Designing a minibinder against an Aeromicrobium ImmA/IrrE family metallo-endopeptidase

A tryptophan on a β-strand was the landmark of this site on the target, an ImmA/IrrE family metallo-endopeptidase from Aeromicrobium. Further tryptophans, histidines and charged residues lay on the nearby helices and loops.

Target sequence: MSTSSKPHPHPWAEWAKFPHIRIWWRHDLPDHVLGKTDGVRNVWHNIKALQVERRCSTRHEQEHILAGHDGCQEGRVEALIQWRAAKWLCPNPHDVADAIVWADGDLHLAADHLWLDMTRMEARLDRRFMHPAEARVIEKKCSEELHP

Starting binder sequence: DRAEELLEELAKIVSPETIEEMRAFLRAVEAGEVTKEELKAFQRAKSVAVYEALAGNPGAEEYEVPPGAADLDEDFAEFLYELYDEVQRRERAQ

In silico complex, binder last:
Amino acid sequence: MSTSSKPHPHPWAEWAKFPHIRIWWRHDLPDHVLGKTDGVRNVWHNIKALQVERRCSTRHEQEHILAGHDGCQEGRVEALIQWRAAKWLCPNPHDVADAIVWADGDLHLAADHLWLDMTRMEARLDRRFMHPAEARVIEKKCSEELHP
Amino acid sequence: DRAEELLEELAKIVSPETIEEMRAFLRAVEAGEVTKEELKAFQRAKSVAVYEALAGNPGAEEYEVPPGAADLDEDFAEFLYELYDEVQRRERAQ
């Protein structure tokens, strides 16, 4: 994992690029809702979420704002936003491959290793959006070093 | 050490009582006395304490959070997880 103090991308610092956005924690979000945005002024996060979940959620909301979204999105659009957030949080496909191999194929353990929630872990592996070169890096290492 | 650096920064935000709880929990993690579920419960509870302290209005339905405070909260949570994981690995190696 890490011996240095901050090897991971820091999504919280990225809010400096969005000076009109106010960031809130709130109590009244359903447990399964990690965050939401109105797309123009506010981002709300679930105060009961784990820090890793809020890390992932805040970047997810940043990606919605960058795309110009101001409400719920669906289907492929939402999947793309999830992938963009996961890619930003874990950009190096070699790190992804190494984590999966280290975890002996256990994606929950690999996600913990990469400091991702499972939504972003699964999104990072979404073949619809992954560059073919990244997919090859991950597939090659996993096929060579894992046993099904 | 890194734990003390993080606690010093957190002390600028949260009460001395919360800092003492964090110190006590760190010691429990180092001693191998904490389950993963207890770790998660503690992280959720202290995140609330951090933000209630920043708001100055305990019990409000929502709190505005500076990104720097959220980043510090994340750093502490990641540190706790890494410590937990390190202790688990040491105990398995015995």
């Amino acid at each position: 994992m890490s011996t240095s103090s901050k090897p991971h991308p820091h999504p919280w610092a990225e809010w400096a690029k969005f000076p009109h956005i106010r960031i809130w924690w709130r109590h009244d979000l359903p447990d399964h809702v990690l965050g939401k945005t109105d797309g123009v002024r506010n981002v709300w996060h679930n105060i009961k979420a784990l820090q890793v979940e809020r890390r992932c959620s805040t970047r997810h909301e940043q990606e919605h704002i960058l795309a110009g979204h101001d409400g719920c999105q669906e289907g492929r659009v939402e999947a793309l936003i999830q992938w963009r957030a996961a890619k930003w949080l874990c950009p190096n496909p070699h790190d992804v491959a190494d984590a999966i191999v280290w975890a002996d194929g256990d994606l929950h353990l690999a996600a913990d290793h990469l400091w991702l929630d499972m939504t972003r872990m699964e999104a990072r592996l979404d073949r619809r959006f992954m560059h073919p070169a990244e997919a090859r890096v991950i597939e090659k290492k996993c096929s060579e070093e894992l046993h099904p | 050490d890194r734990a003390e650096e993080l606690l010093e920064e957190l002390a600028k935000i949260v009460s001395p009582e919360t800092i003492e709880e964090m110190r006590a929990f760190l010691r429990a993690v180092e001693a191998g006395e904490v389950t993963k579920e207890e770790l998660k419960a503690f992280q959720r509870a202290k995140s609330v304490a951090v933000y209630e302290a920043l708001a100055g209005n305990p019990g409000a339905e929502e709190y505005e959070v500076p990104p720097g405070a959220a980043d510090l909260d994340e750093d502490f949570a990641e540190f706790l997880y890494e410590l937990y994981d390190e202790v688990q690995r040491r105990e398995r190696a015995q």

The 94-residue binder laid its short strand alongside the target's Ile23 and Trp25, with helices 3 and 4 covering the neighbouring surface. All structures and changes in binding were computed, and none was measured. Each round was compared with the template, the best design up to that point, and every substitution was in the binder.

Round 1. Val48 to Ile, in helix 3, was predicted to diminish binding sharply. Valine had rested against the target's Ile47, which the larger isoleucine only grazed. The binder also lost the salt bridge from Lys36 to target Asp112 and the backbone hydrogen bond from Gln43 to target Gln51. The extra methyl group may have disturbed the seating of the helix.

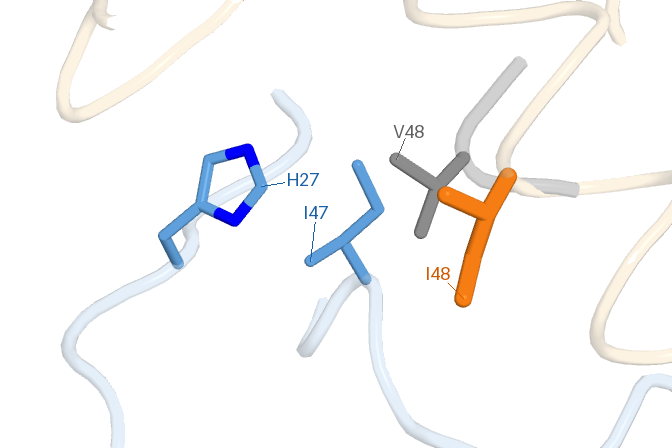
Val48 to Ile near target His27 and Ile47, with the old side chain gray, the new one orange and target residues blue. In every panel, a dashed line is a polar contact in that particular model; a bond that most other predictions lack is treated as absent in the text.

Round 2. Glu78 to Asp, in helix 4, diminished predicted binding. Glutamate had hydrogen-bonded to the target's His8 and packed against His8 and Trp115. Aspartate kept Trp115 but bonded to His10 and Gln51 instead, while the binder's Asp71 lost target His10 and Trp12. The longer acid probably reached His8 without disturbing its neighbours.

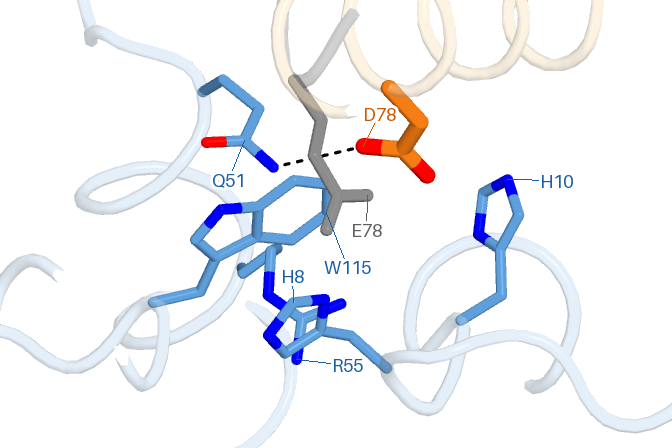
Glu78 to Asp, with target His8, His10, Gln51, Arg55 and Trp115.

Round 3. Tyr81 to Arg, in helix 4, left predicted binding about the same. Tyrosine had hydrogen-bonded to the target's Asp112 and lain against Trp115. The binder shifted, and arginine packed against His8 and Trp115 without pairing with Asp112. Either flat side chain seemed able to cover the tryptophan. The starting design remained the template.

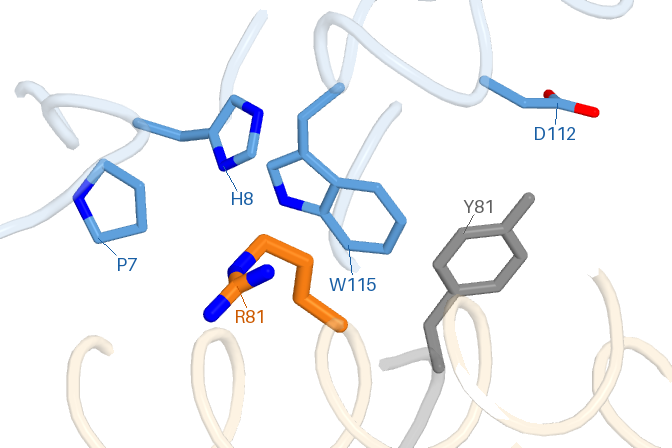
Tyr81 to Arg, with target Pro7, His8, Asp112 and Trp115.

Round 4. Lys36 to Gln and Val48 to Met in helix 3, with Glu82 to Met in helix 4, were together predicted to diminish binding. Neutral Gln36 gave up the salt bridge to the target's Asp112, and Met48 left Ile47 for His27 as the binder shifted. Position 82 had no stable target contact before or after. Either helix 3 change could have been responsible.

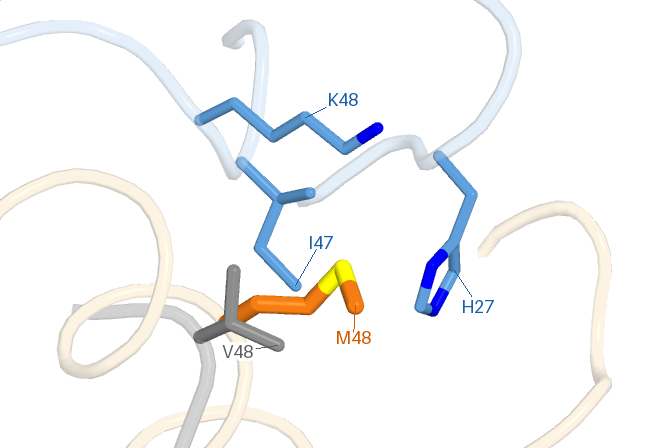
Val48 to Met, with target His27, Ile47 and Lys48.

Round 5. Gln43 to Asp, in helix 3, was predicted to boost binding. Glutamine had bonded to the target's Gln51 through its own backbone, whereas aspartate hydrogen-bonded to the backbone of Gln51 and packed against it and Leu50. Gln51 lay at the start of a target helix, where a short carboxylate may be well placed to accept a bond from an exposed amide. This design became the template.

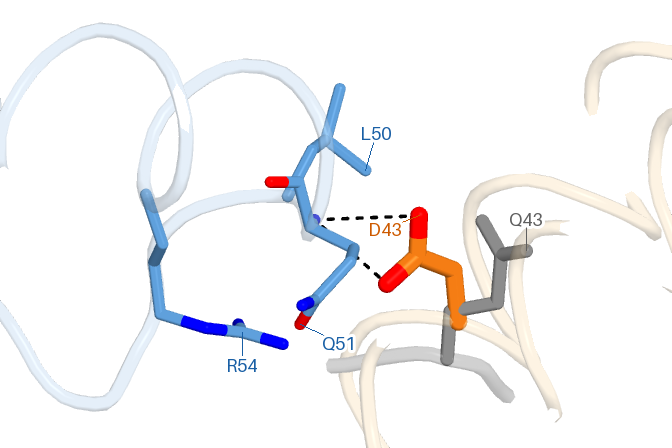
Gln43 to Asp, with target Leu50, Gln51 and Arg54.

Round 6. Asp73 to Glu, in helix 4, made little difference to predicted binding. Both acids formed a salt bridge with the target's Arg54. Glutamate also reached Gln51, but the binder's Tyr63 and Glu74 lost packing against target His27 and Trp115, respectively. Aspartate stayed in the template.

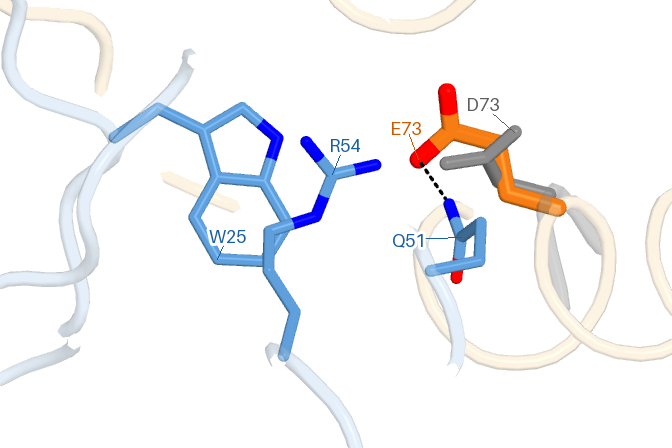
Asp73 to Glu, with target Trp25, Gln51 and Arg54.

Round 7. Ala70 to Val, early in helix 4, greatly diminished predicted binding. Both residues packed against the target's Trp12, but with valine present the adjacent binder residue, Asp71, lost its hold on His10 and Trp12. A branched side chain may have been too bulky to let the helix sit close to the indole ring.

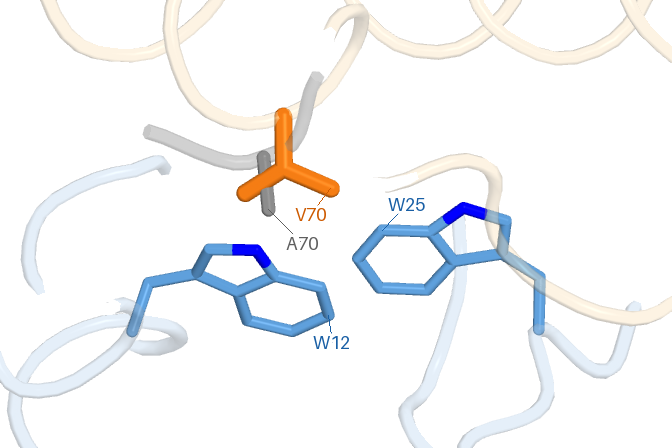
Ala70 to Val, with target Trp12 and Trp25.

Round 8. Gln88 to Leu, late in helix 4, boosted predicted binding. Glutamine had made no lasting target contact, while leucine packed against the target's Trp102 and Asp112, plausibly burying nonpolar surface that had gone unused. The whole binder shifted: its Arg44 gained a salt bridge with target Glu53, and its Ser47 exchanged a hydrogen bond to target Arg54 for one to Gln51. Leu88 joined Asp43 in the template.

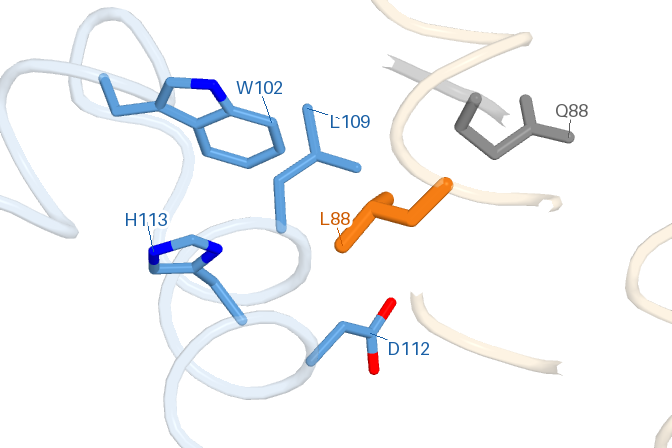
Gln88 to Leu, with the old binder overlaid on the new pose, beside target Trp102, Leu109, Asp112 and His113.

Round 9. With Tyr84 to His, in helix 4, predicted binding hardly moved. Tyrosine had packed against the target's Trp115, and the smaller histidine found no steady partner. That aromatic contact apparently contributed little, although the template kept it.

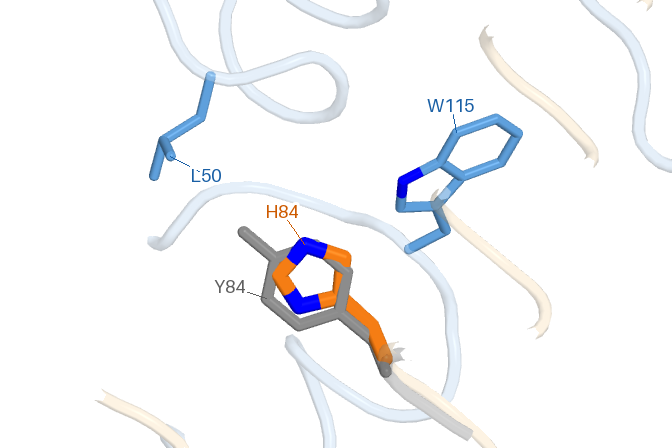
Tyr84 to His, with target Leu50 and Trp115.

Round 10. Arg92 to Gln, near the end of helix 4, had no clear effect on predicted binding. Arginine had packed against the target's Trp102, hydrogen-bonded to its backbone and formed a salt bridge with Asp104. Glutamine retained only the packing, which suggested that the polar contacts were dispensable, perhaps because water competed for them. The substitution was not kept.

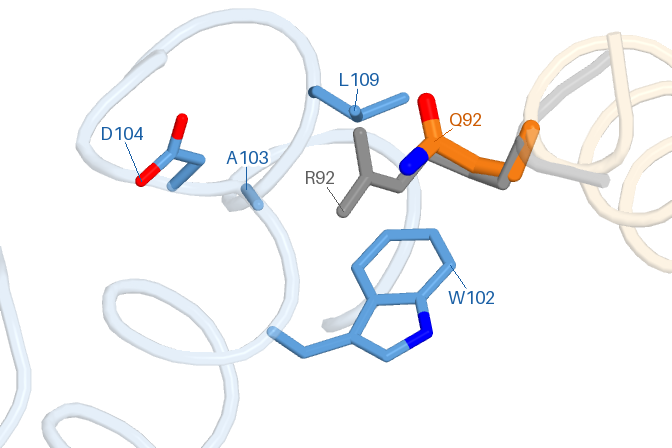
Arg92 to Gln, with target Trp102, Ala103, Asp104 and Leu109.

Round 11. Asp43 to Glu in helix 3, combined with Glu74 to Tyr and Leu80 to Met in helix 4, was predicted to diminish binding. Glu43 preserved the contacts with the target's Leu50 and Gln51, and Met80 still packed against Gln51. Tyr74 lay against target Lys6 and His10 but lacked glutamate's salt bridge to Lys6 and hydrogen bond to the Ala13 backbone. Those losses were a plausible cause, though this round could not separate the substitutions.

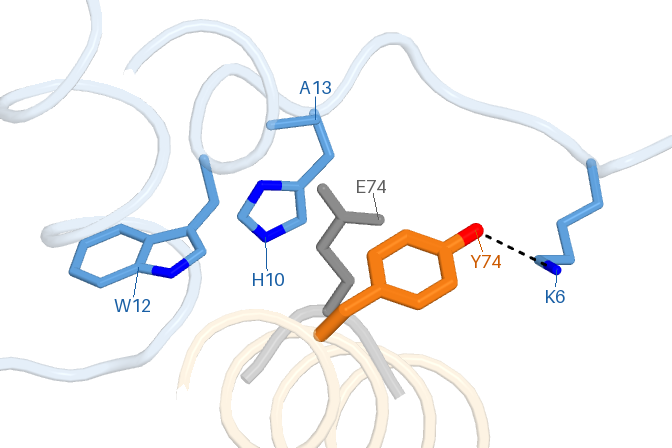
Glu74 to Tyr, with target Lys6, His10, Trp12 and Ala13.

Round 12. Ala77 to His, in helix 4, left predicted binding essentially unchanged. Alanine had only brushed the target's His10, Gln51 and Trp115. Histidine packed against these and Arg55, and hydrogen-bonded to Gln51 and Trp115. The contacts did not explain why this fuller fit brought no gain, and Ala77 was retained.

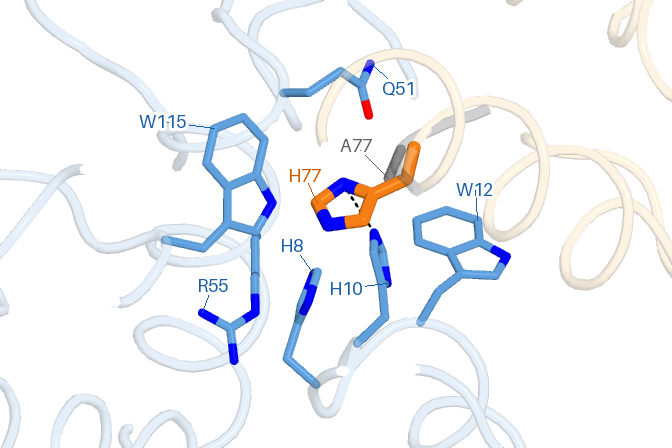
Ala77 to His, with target His8, His10, Trp12, Gln51, Arg55 and Trp115.

Round 13. Asp43 to Phe in helix 3, Glu64 to Asp in the strand and Asp75 to Ser in helix 4 together diminished predicted binding by a wide margin. Phe43 lost the hydrogen bond to the target's Gln51 backbone and scarcely met Leu50 or Gln51. Asp64 kept the salt bridge to target Arg22 and the contact with Trp24, but no longer packed against Arg22. Ser75 lost a salt bridge to target Lys6. Removing acids from separate polar sites may have had a cumulative cost.

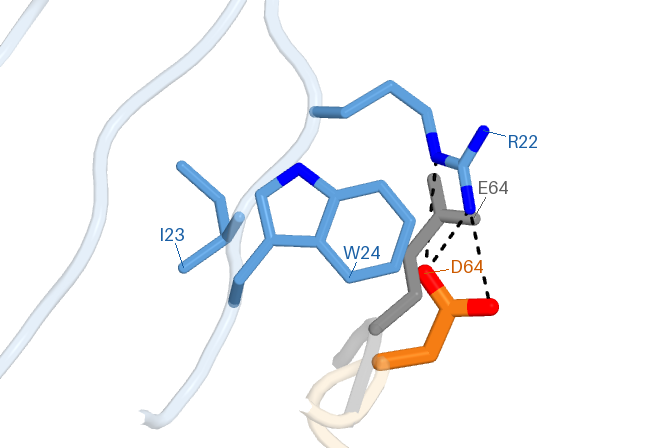
Glu64 to Asp, with target Arg22, Ile23 and Trp24.

Round 14. Tyr63 to Leu in the strand, with Asp73 to Leu and Arg92 to Lys in helix 4, was predicted to boost binding. Leu63 kept the backbone pairing and packing with the target's Trp25, while giving up His27 and Ile47. Leu73 traded the salt bridge to target Arg54 for packing against Trp25, and still touched Trp12. Lys92 kept arginine's contacts and added target Ala103. A more nonpolar cover for the tryptophans may have helped, but no substitution could be credited alone. All three entered the template.

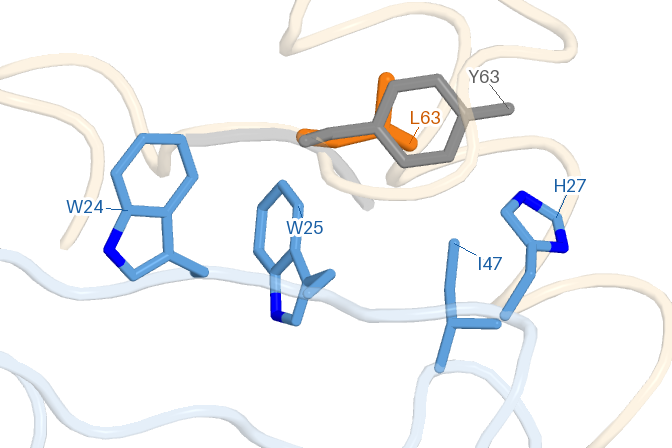
Tyr63 to Leu, with target Trp24, Trp25, His27 and Ile47.

Round 15. Pro67 to Lys in the loop after the strand, with Leu80 to Ile and Tyr84 to His in helix 4, produced no appreciable change in predicted binding. Proline had lacked a stable contact, whereas Lys67 packed against the target's Trp15 and hydrogen-bonded to Trp12 and the backbones of Phe18 and Ile21. Ile80 stayed on target Gln51, His84 lost Trp115, and the binder's Lys36 lost its salt bridge to Asp112. Gains and losses may have cancelled, and the template stood.

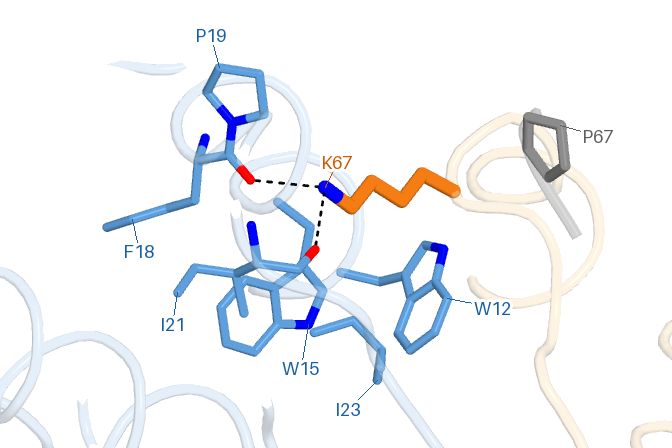
Pro67 to Lys, with target Trp12, Trp15, Phe18, Pro19, Ile21 and Ile23.

Round 16. Glu74 to Trp, in helix 4, was predicted to diminish binding. Tryptophan packed against the target's His10, Gln51, Arg55 and Trp115, but gave up the Lys6 salt bridge and the bond to the Ala13 backbone. The binder shifted, and its Tyr51 lost hydrogen bonds to target Gln51 and Arg54. As with tyrosine in round 11, an aromatic ring seemed a poor replacement for the carboxylate.

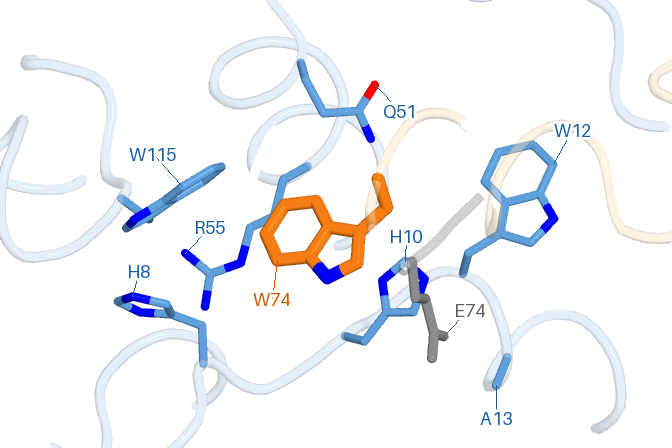
Glu74 to Trp, with target His8, His10, Trp12, Ala13, Gln51, Arg55 and Trp115.

Round 17. Val65 to Gln, just after the strand, kept predicted binding roughly level. Glutamine preserved the backbone pairing with the target's Ile23 and the packing against Ile23 and Trp25, but lost Trp24. Main-chain pairing probably mattered more here than the side chain. Valine stayed.

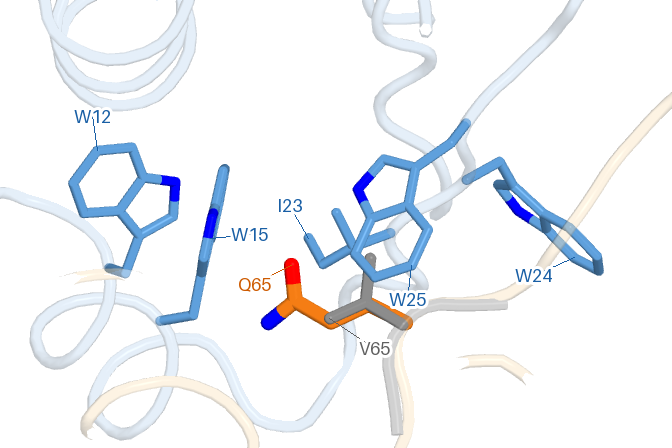
Val65 to Gln, with target Trp12, Trp15, Ile23, Trp24 and Trp25.

Round 18. Leu80 to Ile, in helix 4, was neutral for predicted binding. Both isomers packed against the target's Gln51, so the position of the branch appeared unimportant. The template kept leucine.

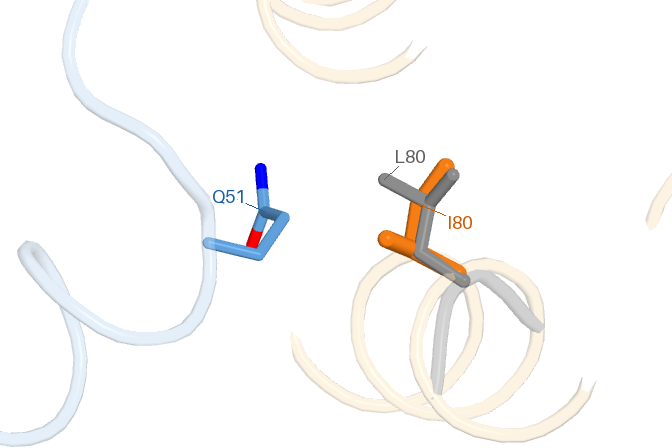
Leu80 to Ile, with target Gln51.

The best design overall came from round 14 and carried Gln43 to Asp, Tyr63 to Leu, Asp73 to Leu, Gln88 to Leu and Arg92 to Lys. Its predicted binding was far better than that of the starting design, and its interface was modelled with confidence.

Final binder sequence: DRAEELLEELAKIVSPETIEEMRAFLRAVEAGEVTKEELKAFDRAKSVAVYEALAGNPGAEELEVPPGAADLLEDFAEFLYELYDEVLRREKAQ

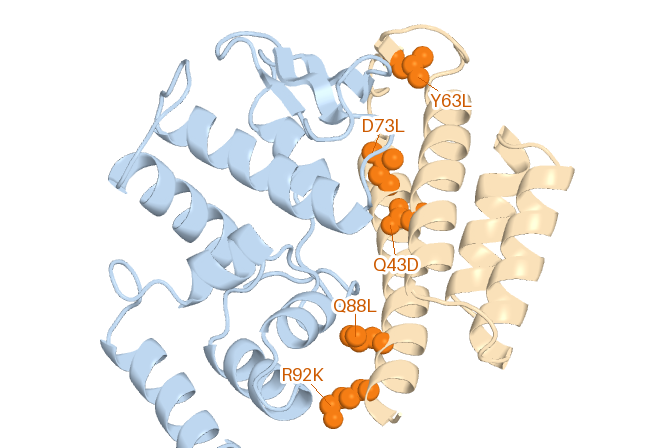
The final complex, with the target pale blue, the binder pale orange and the side chains that differ from the start as orange spheres.

The predictions favored a binder whose backbone at positions 61, 63 and 65 paired with the target's His27, Trp25 and Ile23, with nonpolar side chains covering the tryptophans. Leucine at 88 suited the patch of target Trp102, Leu109, Asp112 and His113. Leucines at 63 and 73 fitted against Trp25, although they were only tested together and alongside Lys92.

At the polar sites, the predictions favored acids with the appropriate reach: aspartate at 43 for the target's Gln51 backbone, glutamate at 74 for Lys6 and the Ala13 backbone, and glutamate at 78 for His8. Binder positions 65, 77, 80, 81, 84 and 92 tolerated the single substitutions tried, and extra contacts did not guarantee a gain. The changes to avoid were enlarging the binder's Val48 or Ala70, placing an aromatic ring at 74 and shortening Glu78.